Researcher: The binder, an antibody Fv, covers a helix and the neighbouring acidic loop of a carrier domain-containing protein from Pseudomonadota.

Target: MQHLEAVRNILGDVLNLGERKHTLTASSVLLGNIPELDSMAVVNVITALEEYFDFSVDDDEISAQTFETLGSLALFVEHKLSH

Starting design: VH: EVQLQQSGAELVKPGASVKLSCTASGFTSNIYTNHWVKQRPEQGLEWIGRIELEDGKTKYDPKFQGKATITADTSSNTAYLQLSSLTSEDTAVYYCARGLRMSYWGQGTTLTVSS VL: DIVLTQSQKFMSTSVGDRVSVTCKASQNVGKYFAWYQQKPGQSPKALIYSASRRHSGVPDRFTGSGSGTDFTLTISNVQSEDLAEYFCQQGLDGLFTFGGGTKLEIK

Co-folded model of the target and the binder:
């Protein structure tokens, strides 16, 4: 899964997870399972992804499904980069 | 098409309470935050607070703590702003906005508080 | 509380000109900063988020710049439809505040 490591690192940095970020796999649940990931943190993660990957995300492109797992977030990034 | 439809203008007396509504349509359930914003002439825009539609958690500007109560009914896709103990300072246009970055705005509701 | 100051309440310009609206935050807000446009009789419209990123559908003549405490909205090649009030906004710590607004008149 392309970009998984970069997305994991961005999550770890934005949420200040430290070494806990290394426990995250593609199937790891995000929303509802990581207490640091609240609505404000979602905005911050999206902003960090936009800056790192140099794309723009509209408000209507983001859903609970986007932040369901680390894998679903990495797939969202892959989709944005491919058009 | 994303739309936020707000309830109609209100004329109320000082000391009363009022409940304004904002109904969303055309959303794909991608946006989970409803904001309320107050605008008085020459006072600009004032953020009142927000509600997270998923869990009902709210956050308010300290100025509106005790004045404003934000609620939502997810089954009708409607957010509410209740204002209590109304005074002339509450006379304003009230906007709802939705989105991570407040990208979608309703048409506004005019509230007039007059004896 | 974080206070946003738009020092010019009123500005006048002409079609084709370049104009800059400034906003100063009372403390460092990083890039958690946005600009809104409100045309007469209309609801606010989001223009810029994250200090410099345009919302979808916003013409590229609108540019945002700055970080920390000093922010600027620049409108190049001003058009008659740009007659509006412009508001800055910060969102640090999950509490939002708006600047007092700058009314742009087009001669």
């Amino acid at each position: 899964m392309q970009h998984l490591e970069a997305v994991r690192n961005i999550l770890g940095d934005v949420l200040n997870l430290g070494e806990r970020k290394h426990t995250l796999t593609a199937s790891s649940v995000l929303l509802g399972n990581i207490p640091e990931l609240d609505s404000m943190a979602v905005v911050n993660v999206i902003t960090a992804l936009e800056e790192y990957f140099d794309f723009s995300v509209d408000d209507d492109e983001i859903s609970a499904q986007t932040f369901e797992t680390l894998g679903s977030l990495a797939l969202f990034v892959e989709h944005k980069l491919s058009h | 098409e994303v739309q936020l439809q707000q309830s109609g203008a209100e004329l109320v007396k000082p000391g009363a309470s009022v409940k304004l509504s904002c109904t969303a349509s055309g959303f794909t359930s991608n946006i989970y935050t409803n904001h309320w914003v107050k605008q008085r002439p020459e006072q600009g825009l004032e953020w009142i607070g927000r509600i997270e539609l998923e869990d009902g958690k709210t956050k308010y500007d300290p100025k509106f703590q005790g004045k404003a109560t934000i609620t939502a009914d997810t089954s009708s896709n409607t957010a509410y702003l209740q204002l209590s103990s109304l005074t002339s300072e509450d006379t304003a246009v009230y906007y709802c906005a939705r989105g991570l970055r407040m990208s979608y705005w309703g048409q506004g509701t005019t509230l007039t508080v007059s004896s | 509380d974080i206070v946003l100051t738009q020092s010019q309440k009123f500005m006048s310009t002409s079609v084709g000109d370049r104009v800059s609206v400034t906003c100063k935050a009372s403390q460092n807000v990083g890039k958690y900063f946005a600009w809104y446009q409100q045309k007469p009789g209309q609801s606010p419209k989001a223009l810029i988020y994250s200090a410099s990123r345009r919302h979808s559908g916003v013409p590229d003549r609108f540019t945002g710049s700055g970080s920390g405490t000093d922010f600027t909205l620049t409108i190049s090649n001003v058009q008659s439809e740009d007659l509006a009030e412009y508001f800055c906004q910060q969102g640090l710590d999950g509490l939002f505040t708006f600047g007092g607004g700058t009314k742009l008149e087009i001669k």

Modeller: Every structure and binding effect here is a prediction, not a measurement. Numbering runs sequentially along each chain. HC and LC mark the binder's heavy and light chains, and unlabelled residues are the target's. The reference is the best design so far.

Researcher: HC Ile31 grazes Ile62. True or false: HC I31L changes binding very little.

Modeller: True, as predicted. Leucine rests against Ser63, apparently an even trade between similar side chains.

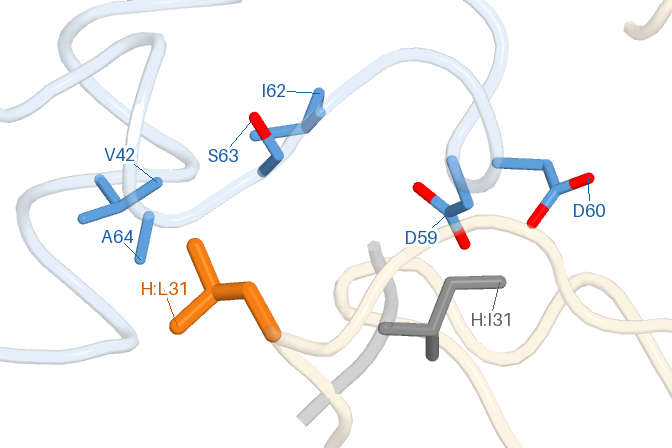
HC I31L near Ile62 and Ser63, with the old side chain gray, the new one orange and target residues blue. Here and below, any dashes link polar atoms that lie close in one sampled model; the text counts only contacts that most of the models share.

Researcher: LC Ser56 brushes Asp58. How would LC S56T fare?

Modeller: Likely on par with the reference. Threonine hydrogen-bonds to Asp58, but LC Arg53 loses its bond to Ser56, perhaps offsetting that.

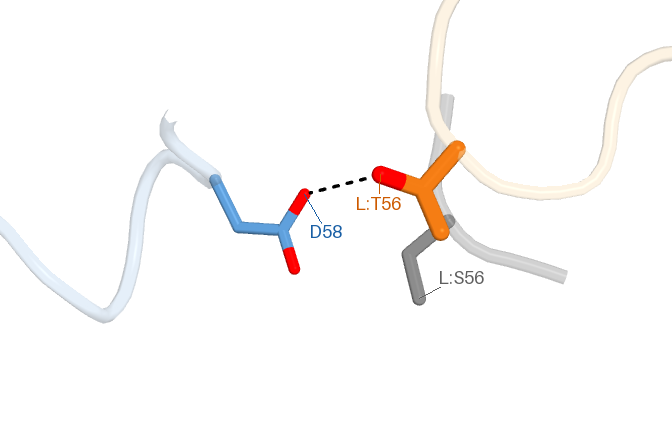
LC S56T beside Asp58.

Researcher: I only have budget for improvements. Does LC Y49Q qualify? This framework tyrosine lies against Glu50 and hydrogen-bonds to it.

Modeller: It doesn't; predicted binding is flat. Glutamine bonds to the Val57 backbone instead, seemingly an equal exchange.

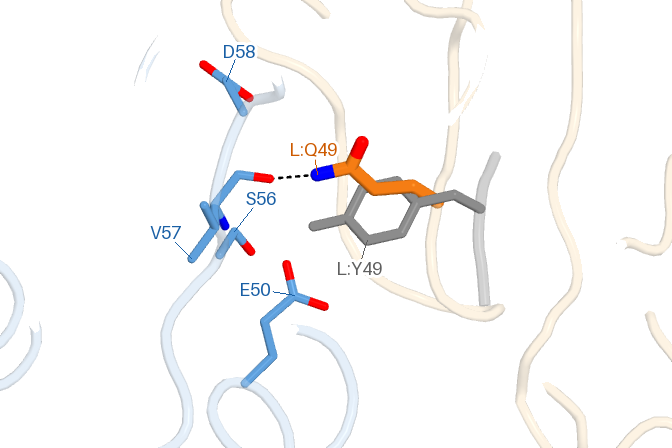
LC Y49Q near Glu50 and Val57.

Researcher: HC Thr33 has no steady contact. What is your verdict on HC T33L?

Modeller: Favourable; predicted binding goes up, and this becomes the reference. Leucine packs against Ser39 and Met40 at the start of the helix. Covering that surface probably outweighs the hydrogen bonds lost elsewhere.

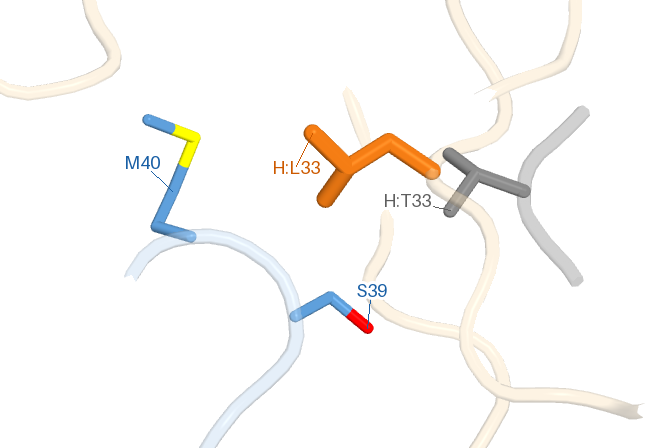
HC T33L beside Ser39 and Met40.

Researcher: LC Lys31 now only skims Glu51. True or false: LC K31N makes little difference.

Modeller: True, by prediction. Asparagine hydrogen-bonds to Glu51, so a positive charge seems optional here.

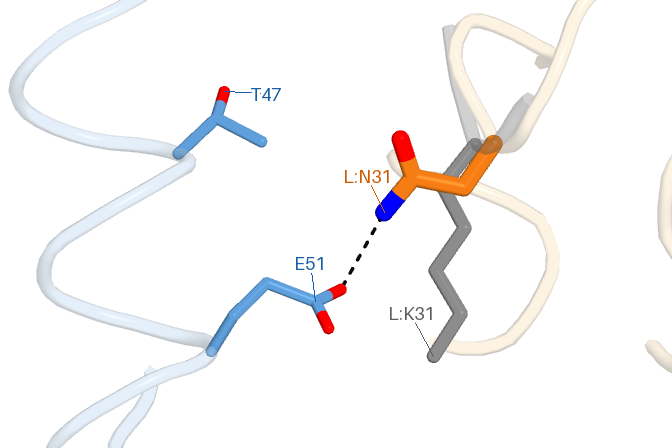
LC K31N near Thr47 and Glu51.

Researcher: HC Arg101, in CDR-H3, forms a salt bridge with Glu50, bonds to the Val57 backbone, and both bonds to and packs against Asp59. How would HC R101V do?

Modeller: Likely far worse than the reference, with no reliable bound arrangement. Short, uncharged valine presumably cannot link these polar partners.

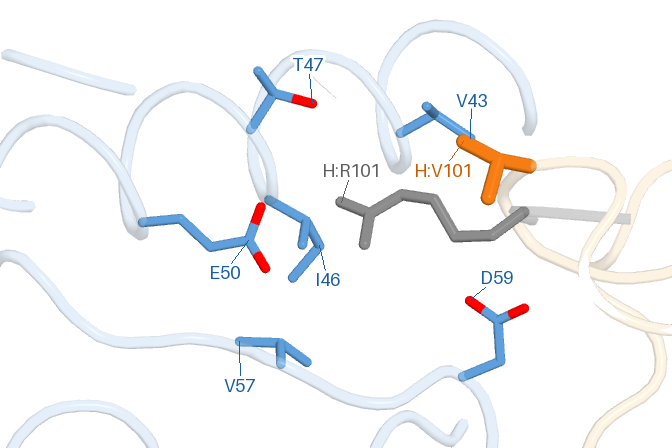
HC R101V amid Glu50, Val57 and Asp59.

Researcher: LC Ser50 lightly touches Thr47 and Glu50. Does LC S50D earn a place in my budget?

Modeller: It doesn't; predicted binding goes down. Aspartate sits close to Glu50, and the like charges probably repel.

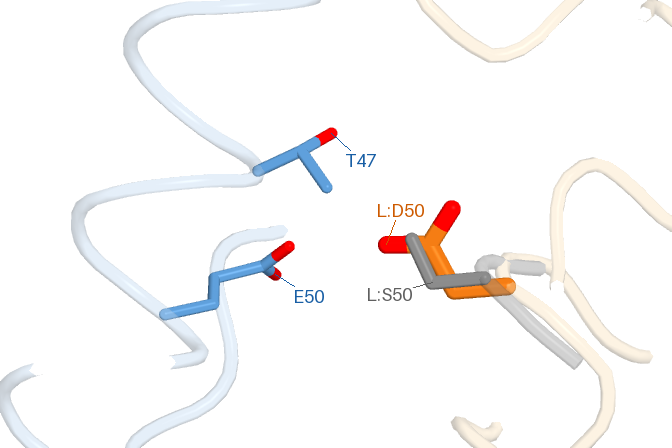
LC S50D near Thr47 and Glu50.

Researcher: What about the pair HC D55E/LC R53F? HC Asp55 has no steady contact. LC Arg53 makes a salt bridge with Glu50, packs on it and Ser56, and hydrogen-bonds to Ser56 and the Glu50 and Phe55 backbones.

Modeller: Favourable; predicted binding rises, and both edits enter the reference. HC Glu55 still has no steady partner, while LC Phe53 lies against Glu50 and Ser56. Elsewhere, HC Lys57 gains a salt bridge with Asp38. The ring may suit this surface, but neither edit can be credited alone.

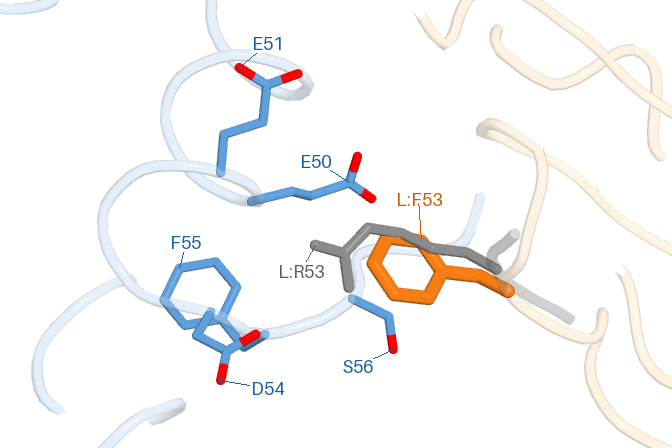
LC R53F near Glu50, Phe55 and Ser56.

Researcher: HC Tyr104 rests on Asp59. True or false: HC Y104N hardly matters.

Modeller: False; predicted binding deteriorates sharply. Asparagine finds no steady contact, and CDR-H2 loses contacts with Asp38, Ser39 and Met40. The ring may help position the whole heavy chain.

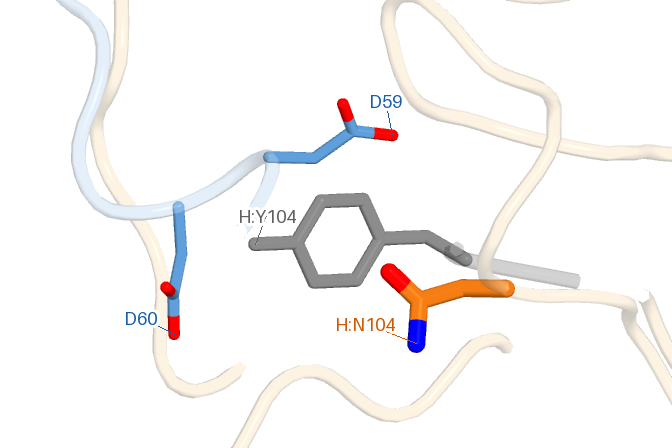
HC Y104N near Asp59 and Asp60.

Researcher: LC Gly91, in CDR-L3, has no lasting contact. How would a candidate with LC G91Y fare?

Modeller: Likely better, and it becomes the reference. Tyrosine packs onto Val43, and HC Leu100 gains packing against Val42 and Asp59. The ring plausibly fills space over the helix's hydrophobic face.

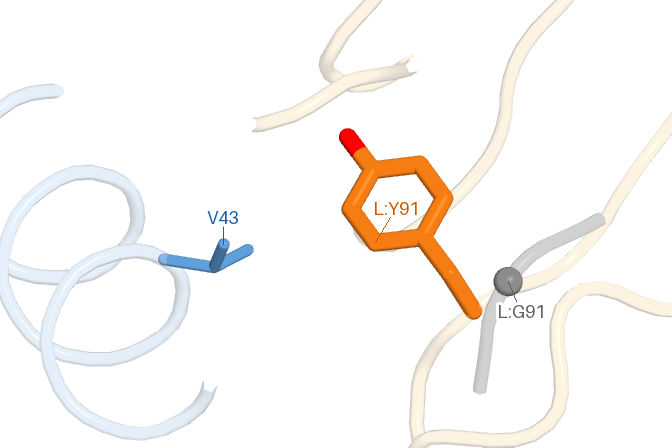
LC G91Y beside Val43.

Researcher: HC Ile31 now nestles against Ile62, Ser63 and Ala64, its backbone bonded to Ser39. Is HC I31V worth funding?

Modeller: No; predicted binding falls. The backbone bond survives, but the packing goes. Valine is probably too short, which fits the larger leucine being tolerated earlier.

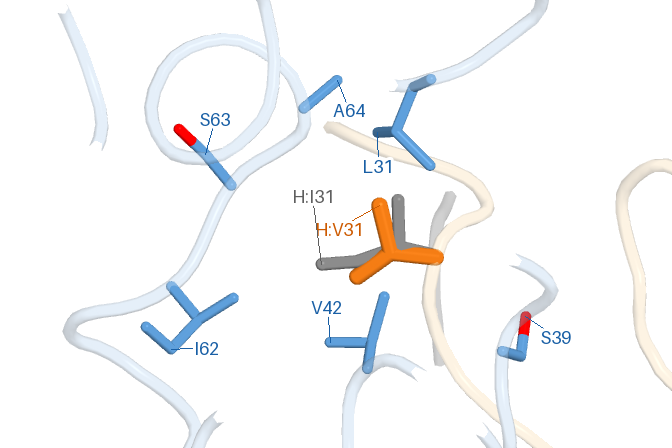
HC I31V near Ser39, Ile62, Ser63 and Ala64.

Researcher: And your verdict on HC I31Y/LC S50I? HC Ile31 has those same contacts, and LC Ser50 now hydrogen-bonds to Glu50.

Modeller: Strongly unfavourable; the prediction no longer settles on a complex. Tyrosine may crowd the site, and isoleucine cannot make serine's bond, but their effects are inseparable here.

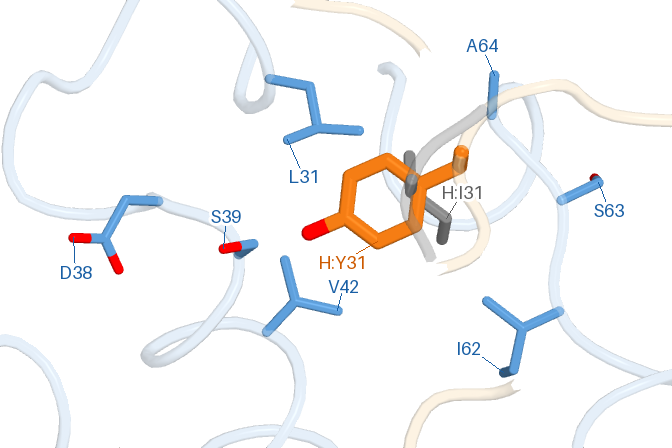
HC I31Y near Ser39, Ile62, Ser63 and Ala64.

Researcher: LC Tyr32 lies across Asn44 and Thr47. True or false: LC Y32N changes little.

Modeller: False; modelled binding drops steeply. Asparagine hydrogen-bonds to both and still packs on Thr47, but heavy-chain bonds to Ser39 and Asp59 disappear. Small polar contacts apparently cannot replace a broad ring on this helix.

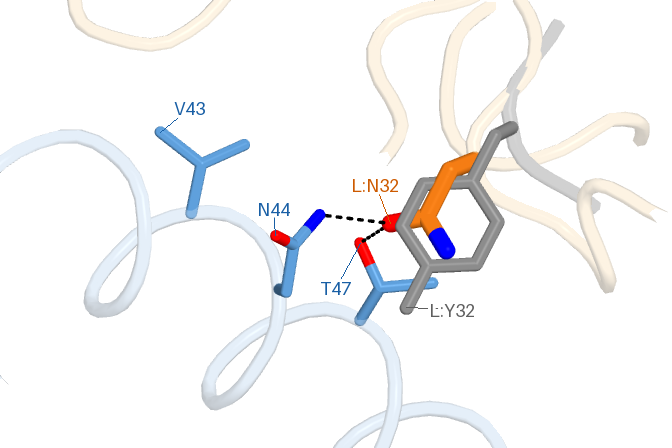
LC Y32N beside Asn44 and Thr47.

Researcher: HC Tyr32 packs on Asp59 and bonds to its backbone. HC Arg101 now forms salt bridges with both Glu50 and Asp59, and still bonds to Val57. How would HC Y32Q/R101H fare?

Modeller: Likely far worse than the reference. Glutamine merely grazes Ser39. Histidine holds Asp59 but loses both salt bridges and the Val57 bond. Given the valine result, I suspect the arginine's loss, though this pair cannot prove it.

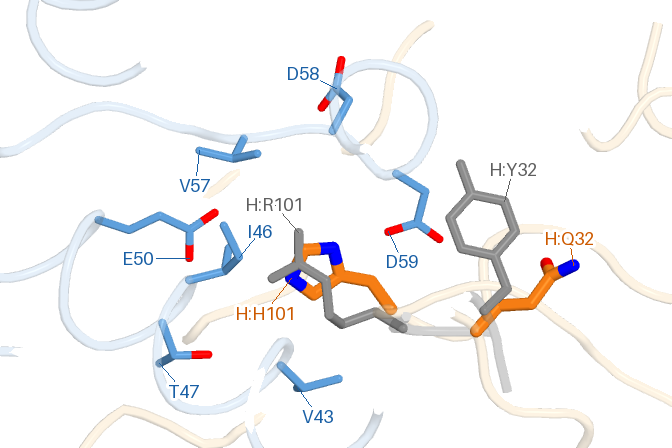
HC Y32Q/R101H with Glu50, Val57 and Asp59.

Researcher: LC Phe53 covers Glu50, Phe55 and Ser56. Does LC F53Y qualify as an improvement?

Modeller: It doesn't; predicted binding is level. Tyrosine keeps that packing and adds a bond to the Phe55 backbone, which may only repay the cost of shedding water.

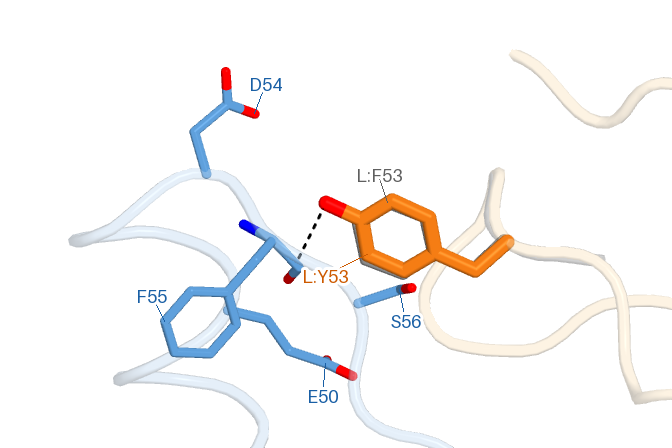
LC F53Y beside Glu50, Phe55 and Ser56.

Researcher: HC Leu100 packs against Val42, Val43, Asp59 and Ile62, with a backbone bond to Asp59. How do you judge HC L100R?

Modeller: Very unfavourable; no dependable binding mode is predicted. Despite the acids nearby, this spot is largely hydrophobic and probably cannot bury a long, charged side chain.

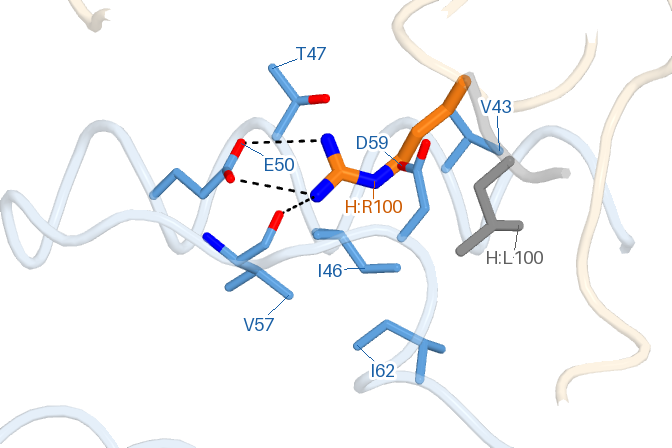
HC L100R among Val43, Asp59 and Ile62.

Researcher: Back to HC Tyr32, which sits on Asp59. True or false: HC Y32N has little effect.

Modeller: True, according to the prediction. It leaves Asp59 and bonds to Ser39 through its backbone. This ring seems dispensable, which points further towards HC R101H in the earlier pair.

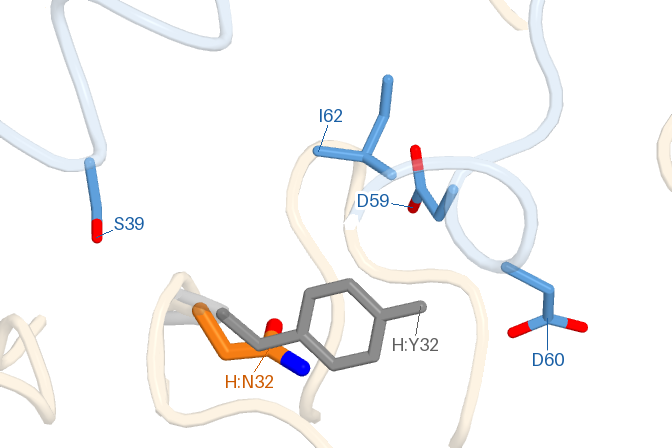
HC Y32N near Ser39 and Asp59.

Researcher: HC Arg101 bridges Glu50 and Asp59. Were the binder to carry HC R101K, how would it compare?

Modeller: Likely worse than the reference. Lysine keeps the Glu50 salt bridge and the backbone-mediated bonds, but loses the salt bridge to Asp59. Arginine's broader charged group seems better able to serve both acids.

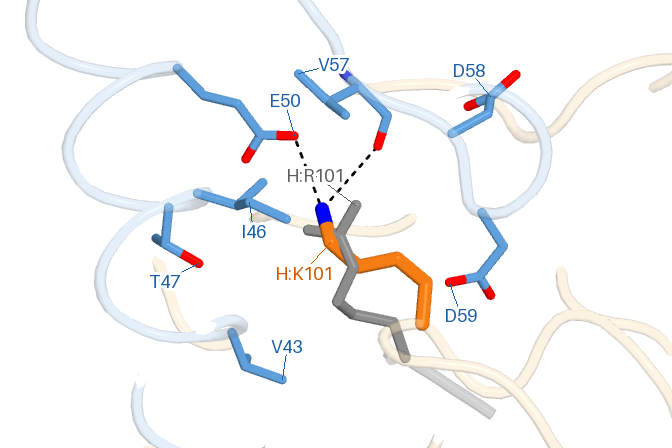
HC R101K amid Glu50, Val57 and Asp59.

Researcher: Which design comes out best?

Modeller: The one carrying HC T33L/D55E and LC R53F/G91Y. It is predicted to bind far better than the start, with a confidently modelled interface.

Final design: VH: EVQLQQSGAELVKPGASVKLSCTASGFTSNIYLNHWVKQRPEQGLEWIGRIELEEGKTKYDPKFQGKATITADTSSNTAYLQLSSLTSEDTAVYYCARGLRMSYWGQGTTLTVSS VL: DIVLTQSQKFMSTSVGDRVSVTCKASQNVGKYFAWYQQKPGQSPKALIYSASFRHSGVPDRFTGSGSGTDFTLTISNVQSEDLAEYFCQQYLDGLFTFGGGTKLEIK

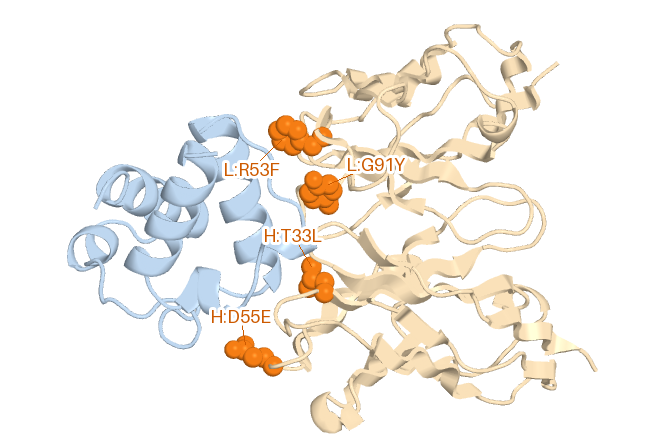
The final complex, with the target pale blue, the binder pale orange and side chains that differ from the start as orange spheres.

Researcher: So what does this target want from a binder?

Modeller: The predictions favour hydrophobic cover for the helix and a well-placed positive charge beside it. At the centre, HC Leu100 fits against Val42, Val43 and Ile62, while HC Arg101 spans Glu50 and Asp59. Around them, they favour leucine at HC 33 by Ser39, an aliphatic side chain larger than valine at HC 31, and tyrosines at LC 91 over Val43, LC 32 over Asn44 and Thr47, and HC 104. Either phenylalanine or tyrosine serves at LC 53.

They disfavour charge at HC 100, an acid at LC 50 facing Glu50, replacing HC Arg101 even with lysine, and shrinking LC Tyr32 or HC Tyr104 to asparagine. An extra hydrogen bond at the rim, on its own, is expected to add little.